# Varying a helical minibinder against a Bacteroidota lipocalin-like protein

The binder covers a stretch of strands and neighbouring loops on its target, a lipocalin-like domain-containing protein from Bacteroidota. This surface mixes small polar side chains with hydrophobic and charged ones.

Target sequence: MKTYYLASFLLLTLAACNNQSKEVTETPKAATTLDGTWHLISSKSIQKGDTTVTTPPKDQEMFKMFNATNFAFFTHDLVHGKTAKPYYSSGAGTYTLNGDDYTEHLAYCDARDWENRDFKFKLTVTNDTLVQKGIEKIDSLKVDHEIIETYVKVK

The starting binder has 91 residues and three helices: DLERIQALYEQSREQLEDYLGLYDDDNAKQLKRIFAKMEEALEEVEELDEQVREARRNNSPELEELEEQLEEAEDEFMHQFNHFFHIIARR

Folding the sequences together gives this model.
């Protein structure tokens, strides 16, 4: 009854605009653009109910970049490799975004066993903040965890 | 298999030492906790691996049960290793 009344209420308000033969067009949802560079500010992992902080230490940083069809991410040390164990890691590939449904195909990764796999996440953008949340599962590697990554856009 | 698990443990130990040489943050605390669990799991794998080898040589009736326990211990090691690796290597 409420649903029928709500539909009738909307029709009545439209009918109050006499002479409007208005086709109800689906307004395209405002496209979320990912284009640009995003700096990781928070990362957590959840595995068997154990939540851990995985955000890079202060002398490392991670960026994720998008164009219309591709993503890339990299993490590196902030000491220009001037440490006994310099750190640099990256991955890249293609992506689709359908509302909040984000799928990436990881074609290139320094962890070679991760290559050519698809990962699905919920991805939301609010102002300059991007949150990526979902499960990474690779049975052959015994990887099964949920990640939550929060990014801010680099101007 | 045991050799692979021992290699992953040694890799993790070296990575932990390197990390602790640079950082004393929340990640360092978590890595130490997880590594201790990994070490406990490795000790259990090593003990069960020896028991499985002995049970096979003796055609022991407990062989199948010991093999199941070994698999569970190996899975626990891999769980802790992947948790550690996710933090230390960002993957």
């Amino acid at each position: 009854m409420k649903t029928y009344y709500l539909a009738s209420f909307l029709l009545l308000t439209l009918a109050a605009c006499n002479n409007q033969s208005k086709e109800v067009t689906e307004t395209p949802k405002a496209a979320t653009t990912l284009d640009g560079t995003w700096h990781l500010i928070s990362s957590k992992s959840i595995q068997k109910g154990d939540t851990t902080v995985t955000t890079p230490p202060k002398d490392q940083e991670m960026f994720k970049m998008f164009n219309a069809t591709n993503f890339a991410f990299f993490t590196h040390d902030l000491v220009h490799g001037k440490t006994a164990k310099p750190y640099y890691s990256s991955g890249a590939g293609t992506y689709t975004l359908n509302g909040d449904d984000y799928t990436e195909h990881l074609a290139y990764c320094d962890a070679r066993d991760w290559e050519n796999r698809d990962f699905k996440f919920k991805l939301t953008v609010t102002n300059d903040t991007l949150v990526q949340k979902g499960i990474e599962k690779i049975d052959s590697l015994k990887v099964d965890h949920e990640i939550i990554e929060t990014y801010v856009k680099v101007k | 298999d045991l050799e692979r698990i021992q290699a992953l443990y040694e890799q993790s130990r070296e990575q932990l030492e390197d990390y602790l040489g640079l950082y004393d943050d929340d990640n360092a605390k978590q890595l130490k906790r997880i590594f201790a669990k990994m070490e406990e799991a490795l000790e259990e794998v090593e003990e069960l691996d020896e028991q499985v080898r002995e049970a096979r040589r003796n055609n022991s009736p407990e062989l199948e049960e010991l093999e199941e326990q070994l698999e569970e211990a190996e899975d626990e090691f891999m769980h802790q290793f992947n948790h550690f690796f996710h933090i230390i290597a960002r993957r």

All structures here are predicted, and each outcome comes from comparing computed interfaces rather than from measurement. Each step alters the parent, meaning the best design so far.

## Step 1: N27Q

Q: Binder Asn27, in helix 2, hydrogen-bonds to the backbone of target Thr55. What does a longer amide do?

A: The variant scores below the parent and is dropped. It has no reliable placement on the target, so contacts cannot explain the result.

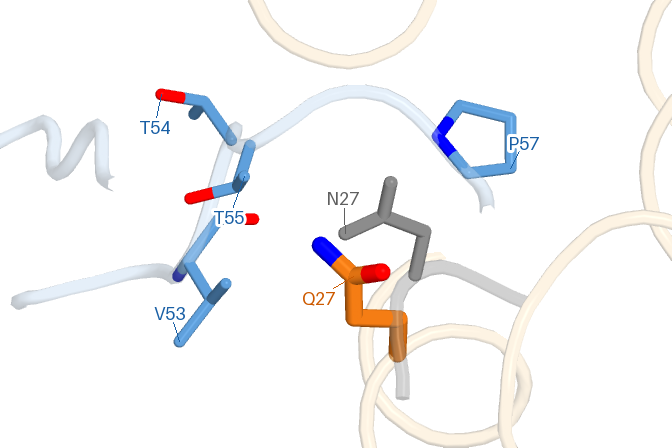
N27Q overlaid on the parent's pose, with the old side chain gray, the new one orange and target Val53, Thr54, Thr55 and Pro57 blue. Dashes in these pictures mark polar contacts in a single prediction; the description keeps to bonds found in a majority of the models.

## Step 2: R91W

Q: The binder's last residue, Arg91, rests against target Phe73 and Trp114 and forms a salt bridge with Glu136. How does tryptophan compare?

A: It underperforms in silico, so arginine stays. Tryptophan cannot form the salt bridge, which may matter, but its pose is uncertain.

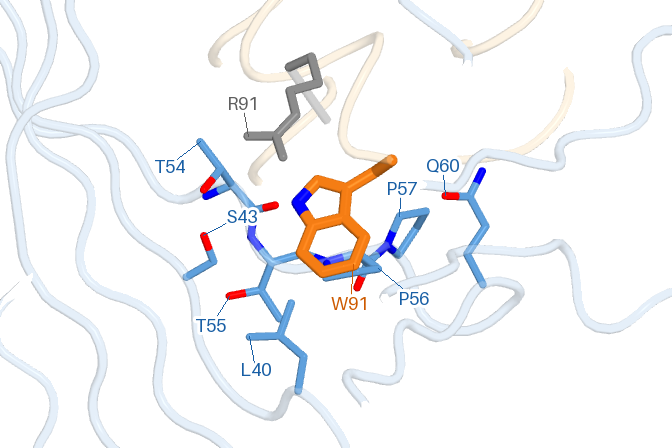
R91W overlaid on the parent's pose, near target Leu40, Pro56, Pro57 and Gln60.

## Step 3: Y23M, R33N and D75Y

Q: Binder loop residue Tyr23 lies against target Pro57 and Asp59. Arg33 in helix 2 and Asp75 in helix 3 pair with target Asp50 and Lys142, respectively. What follows from replacing all three?

A: The modelled interaction gets weaker, and the parent stands. No dependable pose emerges. Removing complementary charges is a plausible cause, though no change is tested alone.

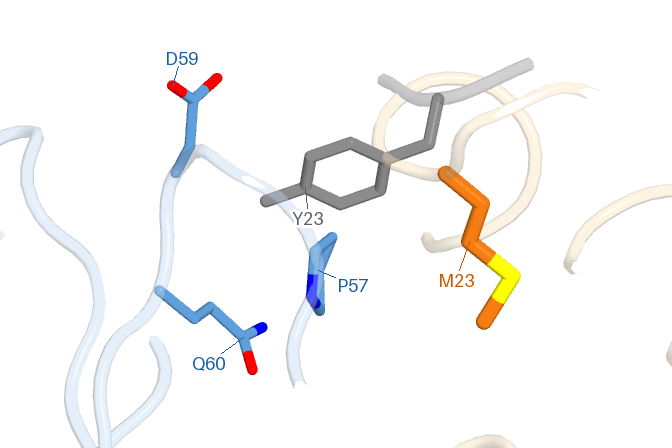
Y23M overlaid on the parent's pose, beside target Pro57, Asp59 and Gln60.

## Step 4: H86F

Q: Binder His86, in helix 3, sits against target Ser45, Thr54 and His145. What happens with a nonpolar ring?

A: The modelled interaction gets much stronger, and this variant becomes the parent. Phe86 keeps those neighbours and adds target Ser43, Lys44, Thr52 and Ile147. The larger ring probably covers the strands more fully without burying polar nitrogens. The binder also shifts, gaining hydrogen bonds from its Asn27 to target Thr54 and from its His79 to target Asp50.

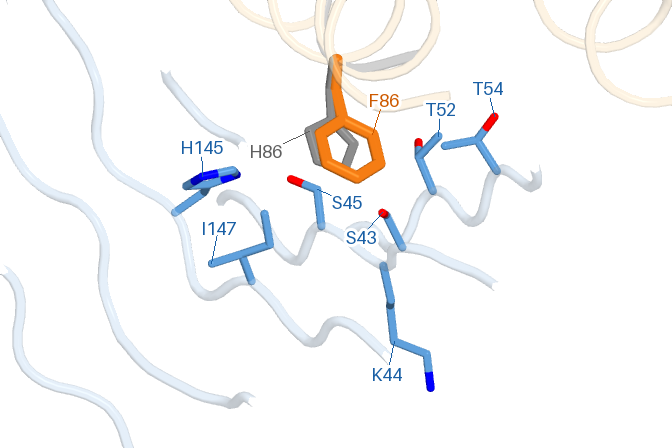
H86F with the old binder overlaid on the new pose, among target Ser43, Ser45, Thr54, His145 and Ile147.

## Step 5: R4Q, N27T and A89M

Q: Binder Arg4, in helix 1, lies near the like charge of target Lys142. Binder Asn27 hydrogen-bonds to target Thr54 and Thr55, and the backbone of Ala89, in helix 3, to target Tyr87. How do these changes fare together?

A: They score far below the parent and are discarded. The pose is unresolved, so disruption of Asn27's bonds is only one possible cause.

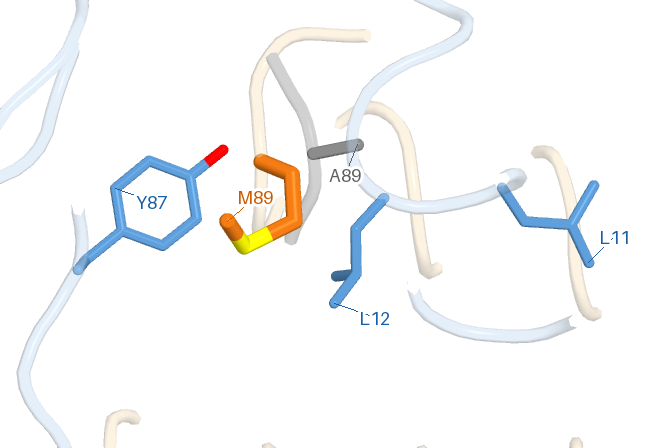
A89M with target Leu11, Leu12 and Tyr87.

## Step 6: L22G, D24E and H83R

Q: Binder Leu22, in helix 1, grazes target Thr83, while Asp24 in the following loop makes no lasting contact. His83, in helix 3, touches target Gln47, Asp50 and Thr51 and hydrogen-bonds to Thr52. What is the combined effect?

A: The variant outperforms the parent in silico, and all three changes carry forward. Arg83 forms a salt bridge with target Asp50, while Gly22 and Glu24 have no steady partners. The pose shifts, bringing binder Asp75 and Met78 against target Lys142. Better charge pairing may explain the gain, but no single change can be credited.

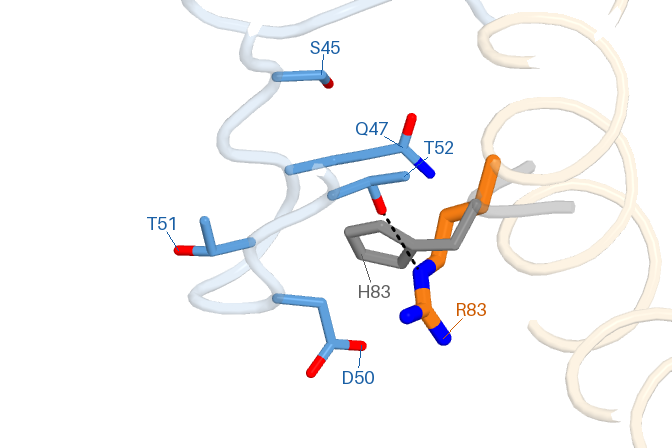
H83R with target Gln47, Asp50, Thr51 and Thr52.

## Step 7: A89F

Q: Binder Ala89 now only brushes target Tyr87. What does a large aromatic side chain do here?

A: It scores above the parent and is kept. Phe89 reaches target Cys109 and Ala111, and binder Phe85 settles against target Trp114. The gain likely comes from covering a hydrophobic patch beyond alanine's reach.

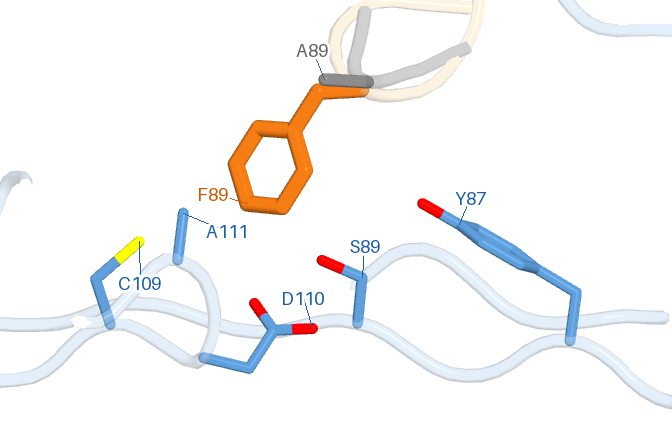
A89F with target Tyr87, Cys109 and Ala111.

## Step 8: N27Q

Q: In this parent, Asn27 hydrogen-bonds to target Thr54 and the Thr55 backbone. How does glutamine fare in this setting?

A: The modelled interaction gets weaker, so asparagine stays. Gln27 keeps the bond to target Thr55 but merely touches Thr54, and binder Arg83 loses its salt bridge. The extra methylene seems to spoil the spacing.

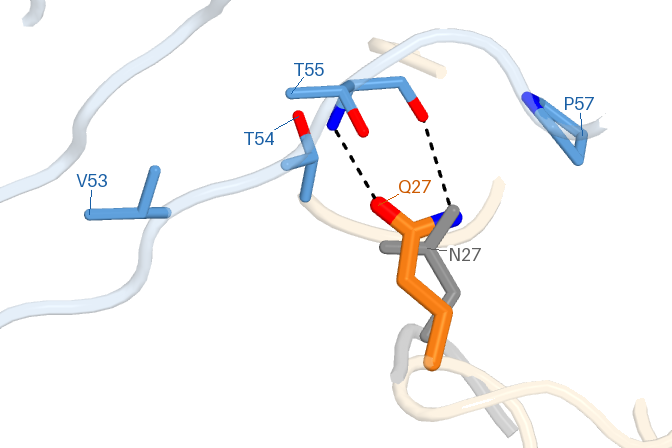
N27Q with target Val53, Thr54, Thr55 and Pro57.

## Step 9: Y23F, Q30Y and F86Y

Q: Binder Tyr23 touches target Pro57 and hydrogen-bonds to the Lys58 backbone. Gln30, in helix 2, bonds to the backbone of target Val53, and binder Phe86 covers the strands. What do these aromatic replacements yield?

A: Together they underperform in silico and are dropped. Phe23 retains only target Pro57, while Tyr30 keeps the backbone bond and adds target Thr52. Tyr86 hydrogen-bonds to target Glu149 but leaves Lys44, Thr52 and Thr54, and binder Arg90 loses its bridge to target Glu136. The new contacts apparently fail to offset the losses.

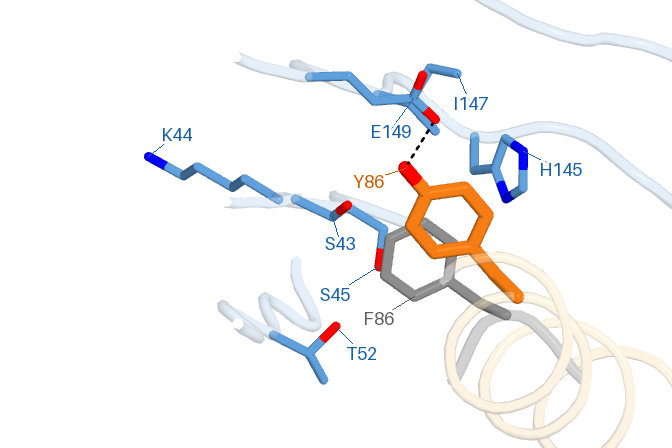
F86Y with target Ser43, Ser45, His145, Ile147 and Glu149.

## Step 10: N27D

Q: Binder Asn27 bonds to target Thr54 and Thr55. What happens with an acid of nearly the same shape?

A: The variant scores far below the parent and is set aside. Asp27 holds target Thr54 but loses the Thr55 backbone bond, probably because aspartate lacks a side-chain hydrogen-bond donor. Together with the glutamine results, this suggests that the site needs both the amide and the short reach.

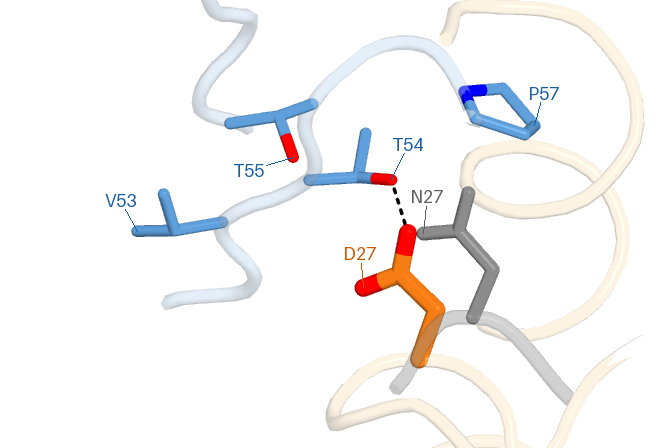
N27D with target Val53, Thr54, Thr55 and Pro57.

## Step 11: G21A, I88V and R90P

Q: Binder Gly21, in helix 1, has no steady partner. In helix 3, the Ile88 backbone bonds to target Tyr87, while Arg90 forms salt bridges with target Glu136 and Glu149 and contacts Ser43 and Ile147. How does this set compare?

A: The modelled interaction gets much weaker, and the parent remains. Ala21 and Val88 behave like their predecessors, but Pro90 only skims the target and the pose shifts. Proline removes the charge and may distort the helix, making it the likeliest cause, though it is not tested alone.

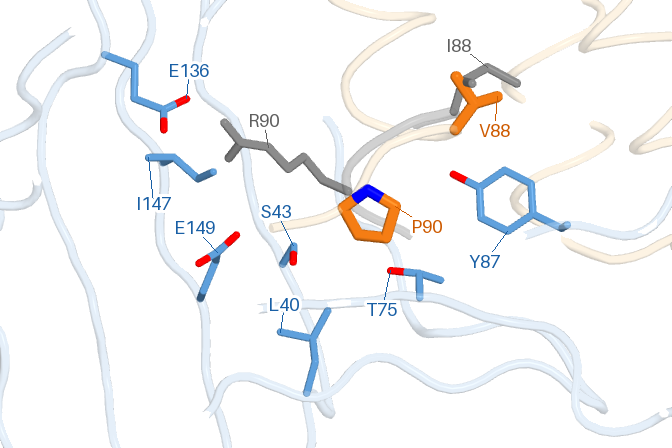
R90P and I88V with target Ser43, Tyr87, Glu136 and Glu149.

## Step 12: H79Y, F85V and I87L

Q: Along helix 3, His79 hydrogen-bonds to target Gln47 and Asp50 and touches Lys48. Binder Phe85 meets target Trp114, and binder Ile87 meets target Thr52. What results from changing all three?

A: The variant underperforms in silico by a wide margin and is discarded. Tyr79 and Leu87 keep the same partners, but Val85 loses target Trp114 and the binder shifts. Lost aromatic packing may contribute, although the effects cannot be separated.

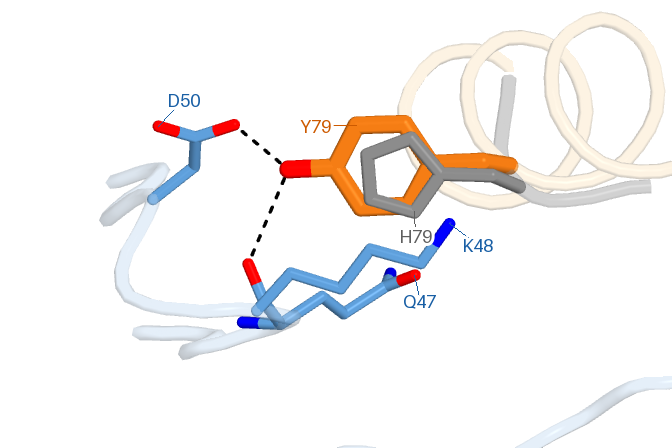
H79Y with target Gln47, Lys48 and Asp50.

## Step 13: H79M, I88V and F89L

Q: Binder His79 bonds to target Gln47 and Asp50, and binder Ile88 to target Tyr87, while Phe89 covers target Cys109 and Ala111. How do these aliphatic replacements fare?

A: They score far below the parent, which stays. Met79 scarcely reaches target Asp50, Val88 has no steady contact, and Leu89 instead meets target Phe9. Losing anchors at separate points along helix 3 plausibly accounts for the drop.

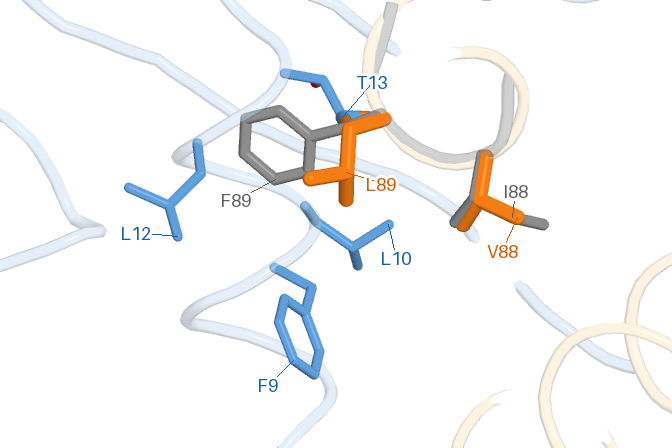
F89L and I88V with the old binder overlaid on the new pose, near target Phe9, Leu10, Leu12 and Thr13.

## Step 14: D18W, Y23K and H79S

Q: Binder Asp18, in helix 1, forms a salt bridge with target Lys85. Binder Tyr23 lies on target Pro57 and Lys58, and binder His79 spans target Gln47, Lys48 and Asp50. What does this combination do?

A: The modelled interaction gets far weaker, and nothing carries forward. Trp18 touches target Lys85 without pairing charges, Lys23 gains a bridge to target Asp59, and Ser79 keeps only target Gln47. Binder Arg83 also leaves target Asp50, so a loosened polar network may be responsible.

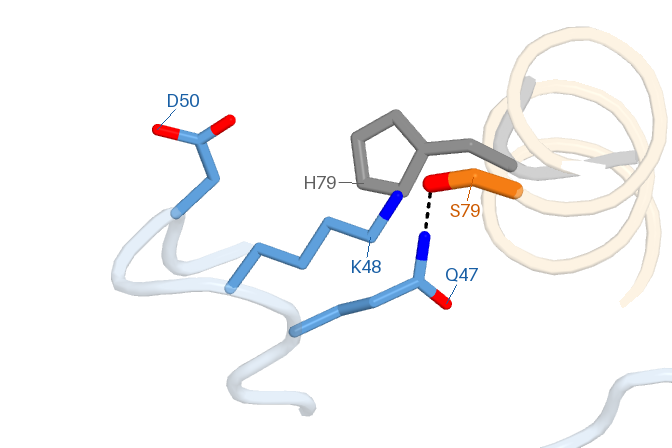
H79S with target Gln47, Lys48 and Asp50.

## Step 15: R91W

Q: Binder Arg91 now touches target Pro57 and Tyr87 and hydrogen-bonds to Gln60. How does tryptophan compare among these neighbours?

A: It underperforms in silico, and arginine is retained. Trp91 spreads over target Thr55 to Pro57, Gln60 to Met62, and Thr75. However, the pose shifts, and binder Asn27 and Asp75 lose their bonds to target Thr54 and Lys142, respectively. Fitting the ring seems to cost more elsewhere than it gains locally.

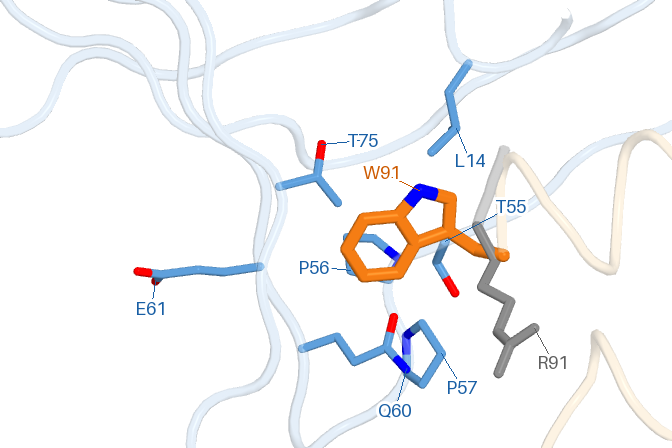
R91W with the old binder overlaid on the new pose, near target Thr55, Pro57, Gln60 and Thr75.

## The overall best: L22G, D24E, H83R, H86F and A89F

The design from step 7 ranks highest, scoring far above the start with a confidently predicted interface.

Final sequence: DLERIQALYEQSREQLEDYLGGYEDDNAKQLKRIFAKMEEALEEVEELDEQVREARRNNSPELEELEEQLEEAEDEFMHQFNRFFFIIFRR

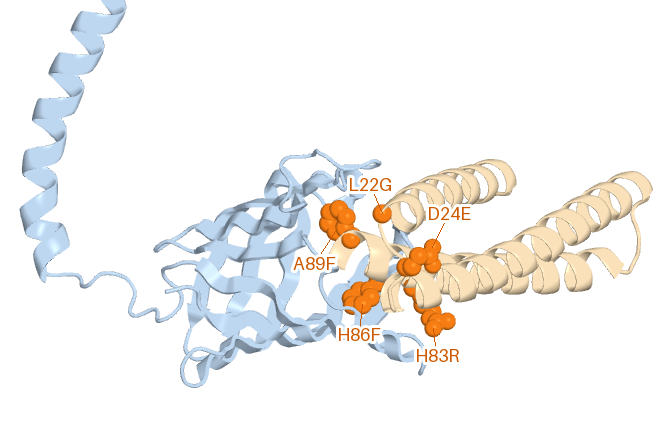
The final complex, with the target pale blue, the binder pale orange and side chains that differ from the start as orange spheres.

## What this target wants from a binder

The predictions favor an interface carried mainly by helix 3. Single changes give the clearest evidence: phenylalanine at binder position 86 over the target's strands, phenylalanine at 89 against target Cys109 and Ala111, and, in helix 2, asparagine at 27 bonding to target Thr54 and Thr55.

Grouped changes give more tentative support to binder Phe85 against target Trp114, binder His79 and Arg83 around target Asp50, and binder Arg90 paired with target Glu136 and Glu149. Acids at binder positions 18 and 75 complement target lysines.

The predictions disfavor a longer or acidic side chain at binder position 27, tryptophan at 91, and combinations that put proline at 90 or shrink the rings at 79, 85 or 89. They appear to reward added hydrophobic contact when the surrounding hydrogen bonds and salt bridges largely survive.